# Side-chain changes in a minibinder against a DUF411 domain-containing protein

Target, a DUF411 domain-containing protein from Balneolaceae: MRKLIHNTLFAMLILGLVSACSQNRSDNSGGAEKASFTMYKNEGCVCCADWASYMEANGYDVTEQPIDNLAAFKFTNKVPNDMSSCHTSIINGYVVEGHVPVEDIERLLNEKPDAKGIAVPGMPIGSPGMENPNRPDDAYDVMIFQEDGSRQVYASH

Starting minibinder, 93 residues: ETFFEKAEKYYEKYEKELDDFFEKYGIELTAENIMSFMMAFQQSVQAAKNAGEDLKSFEFEFNGKKLKFDANLDKEKAKEMSYAISGMYLKYQ

The two are predicted to dock like this:
């Protein structure tokens, strides 16, 4: 409800201020608009919106897209079964699975490794969108993975 | 109310129903099995929404068998169950 109004107003404000903001946004701001991407999810995902909001707060334009068969989408995109989370994004051609920190996404997009994508398996407490002040943070790894299912630690948190 | 407060609250509400289902069919309470169950539930909520219907039941495939979870849930209770299953996952991860 408020999120839809917020996203619509933000987009309309950007478009409505193009003549004034284009000079500052392109030349003077802390950078151009970062990537636009789609986060694929099931309708019943109750934690997906928090990660999407986190990415928007970090300058990304996120479209949340419910789809009929998220499991098939993950399979087609070579997400290993043991690395699955509740949402799957495609960012500049990379698969980004789950609650991945923005700093690891930005490292990925800067380094451009020969990989299928990166993943945070599950929903670790303390990962982006999973913050809980009443519980200790889980330790977790961001994994980088290949189309053949091989994987390695990309970052540890 | 945060995601975690809802997840804990609704897992407490639905814990017996969820645990009884896993026990009935011999499904080990592991993060992997609960994630698979959560994904099946979420997909069924999507299918019910696309059909314009309440969620009457959903099928969970485990070890090649299709197991039926009888959940006659309107939209509000389906959302509560989504939180409950997330709370279940967080307990066993």
């Amino acid at each position: 409800m408020r999120k839809l109004i917020h996203n619509t107003l933000f987009a309309m404000l950007i478009l409505g201020l193009v003549s004034a903001c284009s000079q500052n946004r392109s030349d003077n701001s802390g950078g151009a608009e970062k990537a636009s991407f789609t986060m694929y999810k099931n309708e019943g995902c109750v934690c997906c919106a928090d990660w999407a909001s986190y990415m928007e707060a970090n300058g990304y334009d996120v479209t949340e897209q419910p789809i009929d068969n998220l499991a098939a989408f993950k399979f087609t995109n070579k997400v290993p079964n043991d690395m699955s989370s509740c949402h799957t994004s495609i960012i500049n051609g990379y698969v980004v699975e789950g609650h991945v920190p923005v700093e690891d996404i930005e490292r990925l997009l800067n380094e451009k490794p020969d990989a299928k994508g990166i993943a945070v398996p599950g929903m670790p407490i303390g990962s982006p969108g999973m913050e809980n002040p009443n519980r200790p943070d889980d330790a977790y790894d961001v994994m980088i993975f290949q189309e053949d299912g091989s994987r390695q630690v990309y970052a540890s948190h | 109310e945060t995601f975690f407060e809802k997840a804990e609250k609704y897992y407490e509400k639905y814990e017996k129903e969820l645990d009884d289902f896993f026990e009935k069919y011999g499904i080990e309470l592991t993060a992997e099995n609960i994630m698979s169950f959560m994904m099946a539930f979420q997909q069924s909520v999507q299918a019910a929404k696309n059909a314009g219907e309440d969620l009457k039941s959903f099928e969970f495939e485990f070890n090649g068998k299709k197991l039926k979870f009888d959940a006659n849930l309107d939209k509000e209770k389906a959302k509560e169950m989504s939180y409950a299953i997330s709370g279940m996952y967080l307990k066993y991860q």

The target site is made mostly of loops. Binder helix 1 lies against target V46, C47 and M130 to N132, helix 2 faces target N42 to C45 and D68, and helix 3 meets target G44, V46, G122 and M123. Every structure and binding outcome described here is computed, not measured. Each design is compared with its parent, the best design up to that point, and all changes are in the binder.

## The acidic edge at target E43 and D68

The first design carries Q46T in helix 2, where the glutamine rests on target E43 and hydrogen-bonds to its backbone. Predicted binding is unchanged, and the parent stays. Threonine keeps both interactions, so a shorter polar side chain appears sufficient.

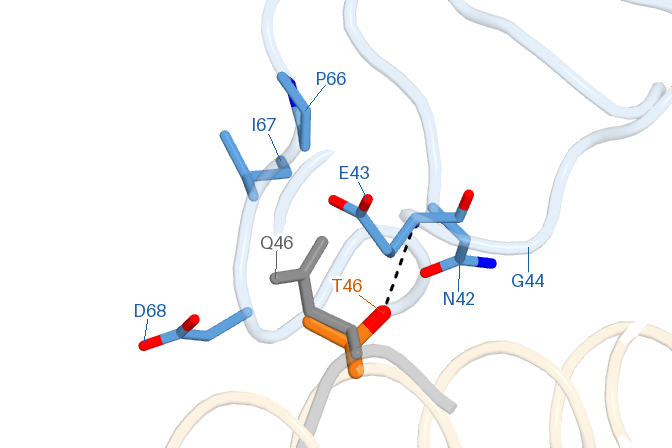
Q46T near target E43, I67 and D68, with the old side chain gray, the new one orange and target residues blue. Only one of the repeated predictions is pictured each time, with dashes for its possible hydrogen bonds; a bond that most other predictions lack is treated as absent in the text.

Q46E+Y83D alters the same glutamine along with a helix 3 tyrosine that lies against target V46. Predicted binding is reduced, and the pair is dropped. Binder E46 sits near the like charges of target E43 and D68, D83 makes no lasting contact, and binder K49 no longer packs against target E43. Repulsion and lost packing may both contribute.

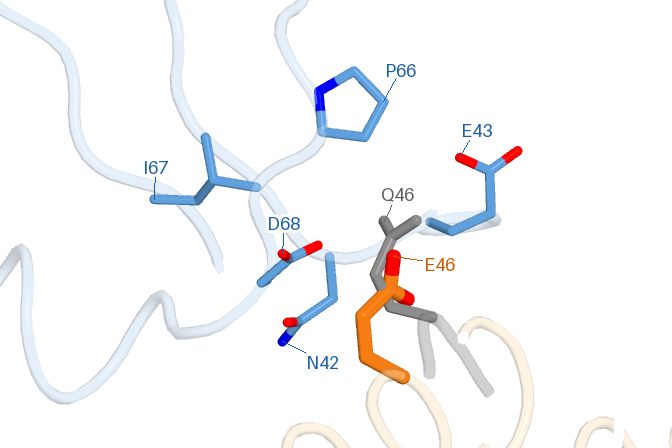
Q46E beside target N42, E43 and D68.

## Helix 1 at target V46 and M130

F3L replaces a ring that contacts target V46, C47 and M130. Predicted binding is sharply reduced, and the parent is retained. The complex cannot be modelled with confidence; leucine may lack the reach or shape to span this hydrophobic patch.

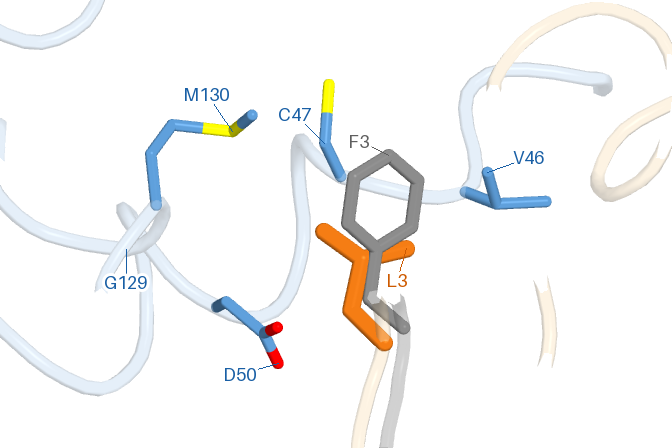
F3L with target V46, C47 and M130.

F3L+F4Y adds a change to the neighbouring ring, which rests on target M130, E131 and N132. This design is also set aside, with reduced predicted binding, though the drop is smaller than for F3L alone. The binder adopts a different pose: L3 meets target G44 and V46, while Y4 touches target V46 and hydrogen-bonds to target D50. The added hydroxyl may support this alternative arrangement, in which neither residue reaches target M130.

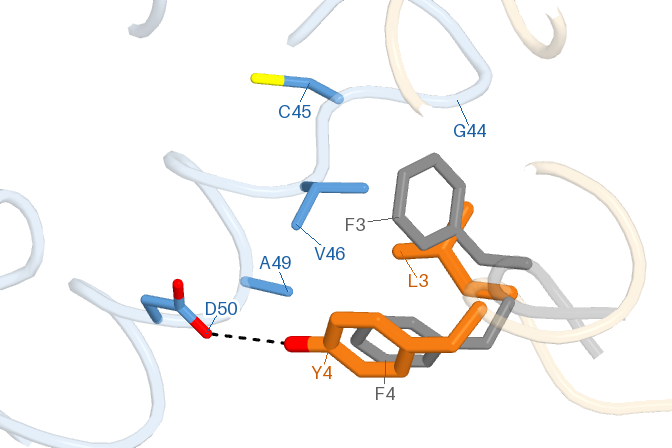
F3L+F4Y near target G44, V46 and D50, with the parent binder laid onto the new pose.

## The loop at target S84 and S85

M35F changes a helix 2 methionine that only grazes target S84, S85 and G122. Predicted binding is improved, and this design becomes the parent. The ring settles against both serines, and binder Q46 gains contact with target I67, although binder Q42 loses its hydrogen bond to target N42. A broad, rigid ring probably covers these small residues better than a flexible chain.

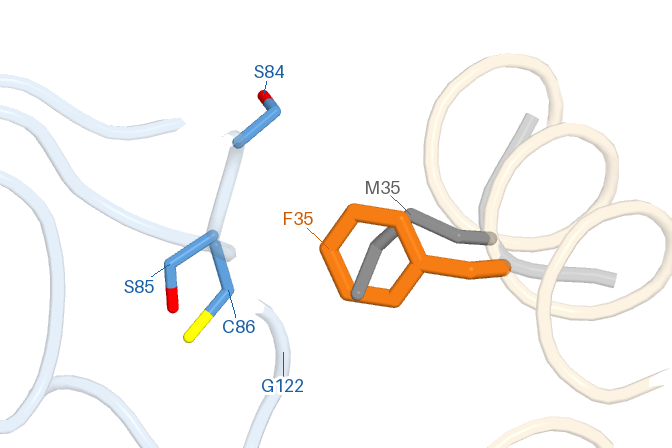
M35F beside target S84, S85 and G122.

Next, F35P puts proline in place of the ring on the two serines. Predicted binding is greatly reduced, and F35 stays. No reliable pose emerges. Proline offers little surface and lacks a backbone amide hydrogen, so it may both leave a gap and disturb the helix.

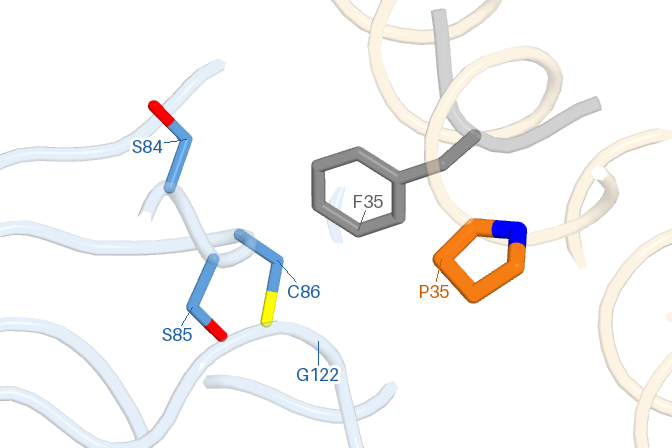
F35P with target S84, S85 and C86.

F35I exchanges the same ring for a branched aliphatic group. Predicted binding is again sharply reduced, and the change is discarded. The placement of the binder is uncertain here too. Hydrophobicity alone seems insufficient, since isoleucine is shorter than either methionine or phenylalanine and may not reach the loop.

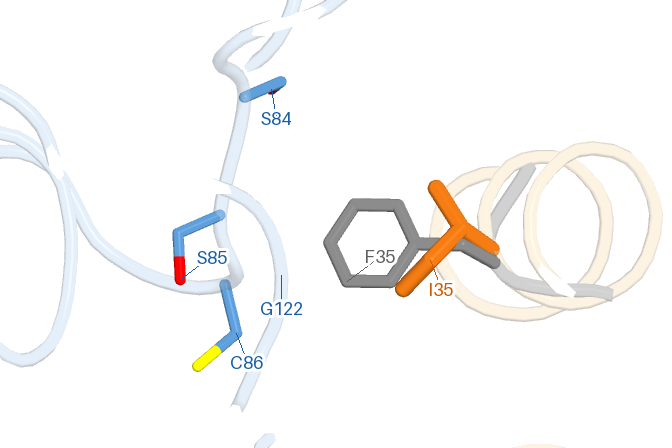
F35I near target S84 and S85, with the variant laid onto the parent's pose.

## Contacts along helices 2 and 3

In Q46T+N50K, the glutamine being replaced touches target E43 and I67, and the asparagine hydrogen-bonds to target D68. With improved predicted binding, both changes are carried forward. Binder T46 keeps the backbone hydrogen bond to target E43 but loses I67, while K50 lies against target D68 and forms a salt bridge. Because Q46T was neutral in an earlier parent, the new charge pair is the likelier source of the gain.

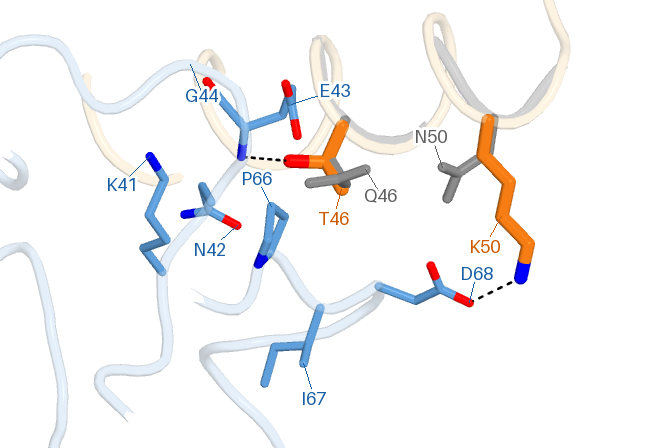
Q46T+N50K facing target E43, I67 and D68.

L90F enlarges a helix 3 leucine that lightly brushes target M123, I125, M130 and R135. Predicted binding is unchanged, so the leucine remains. The ring contacts target M123, I125 and M130, and its backbone hydrogen-bonds to target R135. Binder V45 meanwhile loses target G44, which might offset these additions.

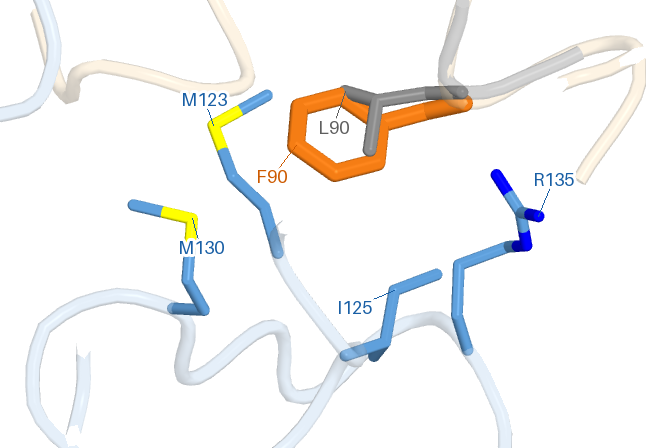
L90F among target M123, I125, M130 and R135.

V45A trims the helix 2 valine that sits against target G44. The result is reduced predicted binding, and the valine is kept. Alanine has no persistent target contact, and binder F4 loses target I125, although binder Y89 gains a hydrogen bond to the target M123 backbone. A methyl group is probably too small to fill the space beside this loop.

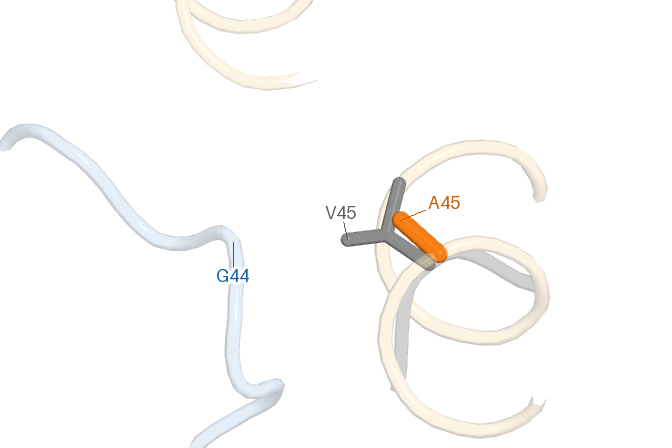
V45A opposite target G44.

Q42E+E53K alters a helix 2 glutamine lying on target N42, G44 and C45, and a loop glutamate with no stable target contact. Predicted binding is unchanged, and neither change is adopted. Binder E42 touches the same residues, and K53 makes no lasting contact either. The similar shapes of glutamate and glutamine may explain the tolerance at position 42.

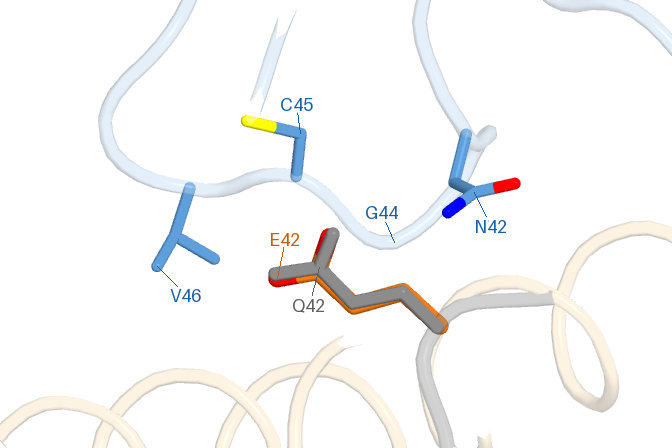
Q42E against target N42, G44 and C45.

## The surface around target M123 and M130

F3M replaces the helix 1 ring on target V46, C47 and M130. Predicted binding is improved, making this the new parent. Methionine retains target V46 and M130 but not C47, and binder S82 trades its hydrogen bond to target G44 for packing. The contacts do not readily explain the gain. Possibly an unbranched chain keeps the reach that leucine lacks while adapting better than a ring.

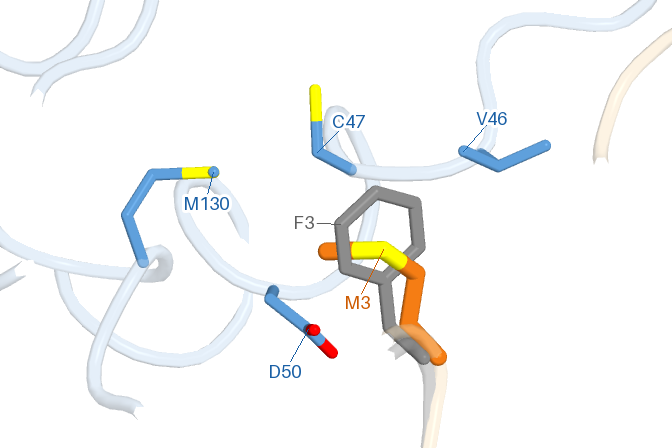
F3M with target V46, C47 and M130.

F35M+L90A removes the ring on target S84 and S85 and shortens the leucine at the fringe of target M123, I125, M130 and R135. Predicted binding is greatly reduced, and the parent stands. Binder M35 contacts target S85 and M123, A90 makes only a backbone hydrogen bond to target R135, and binder M3 loses target M130. Reversing the earlier M35F gain probably contributes, as may the lost bulk at position 90, but their shares cannot be separated.

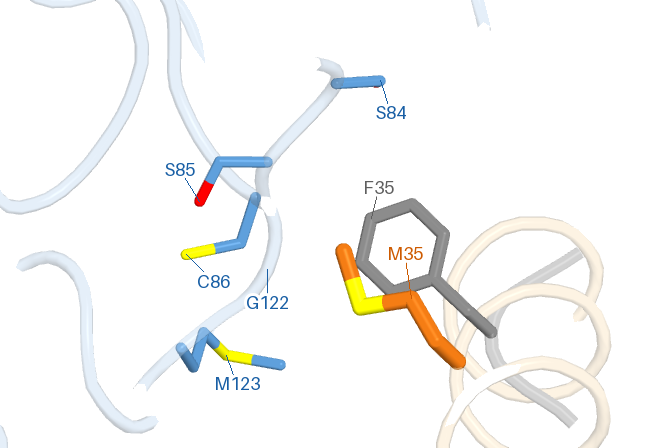
F35M near target S84, S85 and M123.

F4L changes the ring that spans target I125, M130, E131 and N132. Predicted binding is unchanged, and F4 is retained. Leucine keeps only target M130 and N132, but binder M3, V45 and L90 gain contacts with target C47, G44 and M123, respectively. These small adjustments may compensate for the smaller side chain.

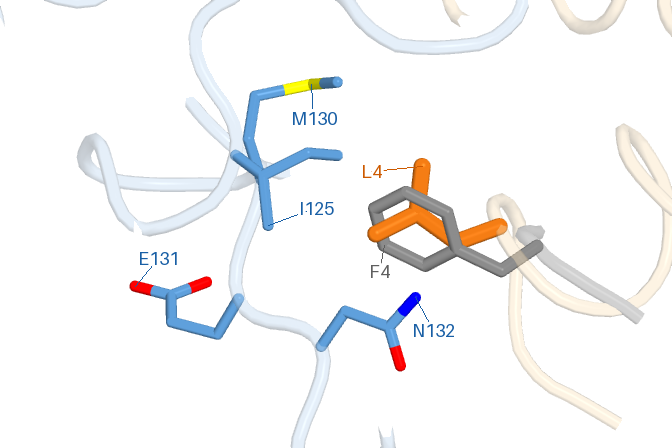
F4L beside target I125, M130, E131 and N132.

V45L+L90F enlarges both the valine, now against target E43, and the leucine that skims target M123, I125, M130 and R135. Predicted binding is improved, and the pair is adopted. Binder L45 stays on target E43, while F90 rests on target M130 and hydrogen-bonds through its backbone to target R135. Binder F35 gains target M123, and binder M3 exchanges target M130 for C47. L90F was neutral in an earlier parent and V45L is not tested alone, so the gain may come from the leucine or from the combination.

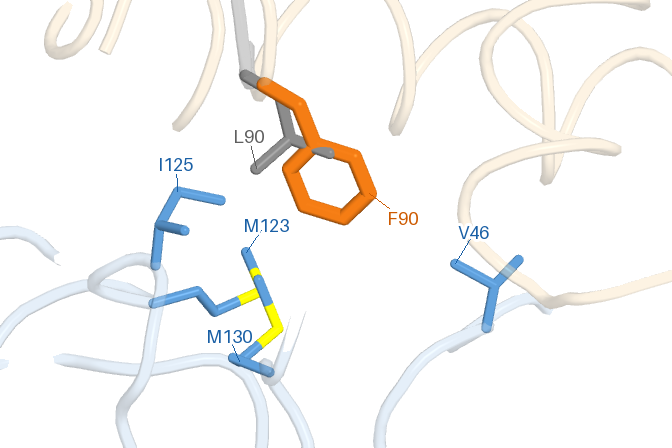
L90F with target V46, M123, I125 and M130.

## What the predictions favor

The best design carries F3M+M35F+V45L+Q46T+N50K+L90F. Its predicted binding is greatly improved over the start, and its interface is modelled with confidence.

Its sequence: ETMFEKAEKYYEKYEKELDDFFEKYGIELTAENIFSFMMAFQQSLTAAKKAGEDLKSFEFEFNGKKLKFDANLDKEKAKEMSYAISGMYFKYQ

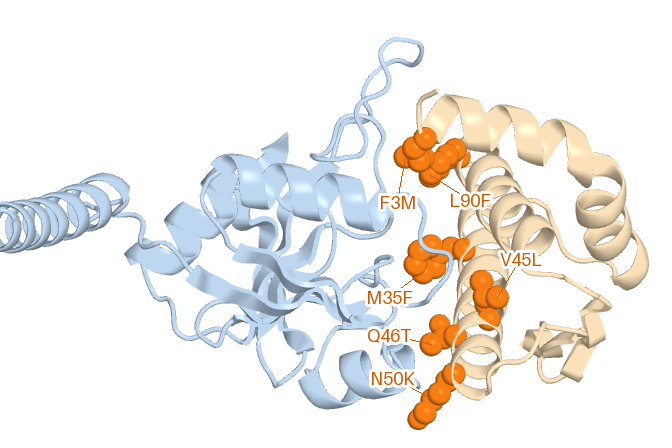
The final complex, with the target pale blue, the binder pale orange and side chains that differ from the start as orange spheres.

The predictions favor hydrophobic side chains of particular shapes. Binder position 35 prefers phenylalanine over target S84 and S85, with methionine less favorable and isoleucine or proline strongly disfavored. Position 3, by target V46 and C47, prefers methionine, accepts phenylalanine and fares poorly with leucine. Position 4 accepts either phenylalanine or leucine against target M130. Leucine at 45 is favored together with phenylalanine at 90, whereas alanine at 45 is unfavorable.

Along the acidic edge, the favored arrangement has binder K49 paired with target E43, binder K50 paired with target D68, and a neutral threonine or glutamine at 46 bonded to the target E43 backbone. Position 42 appears to tolerate glutamine or glutamate. Acids at binder 46 and 83 are best avoided, as is alanine at 90, although each is tested only as part of a pair.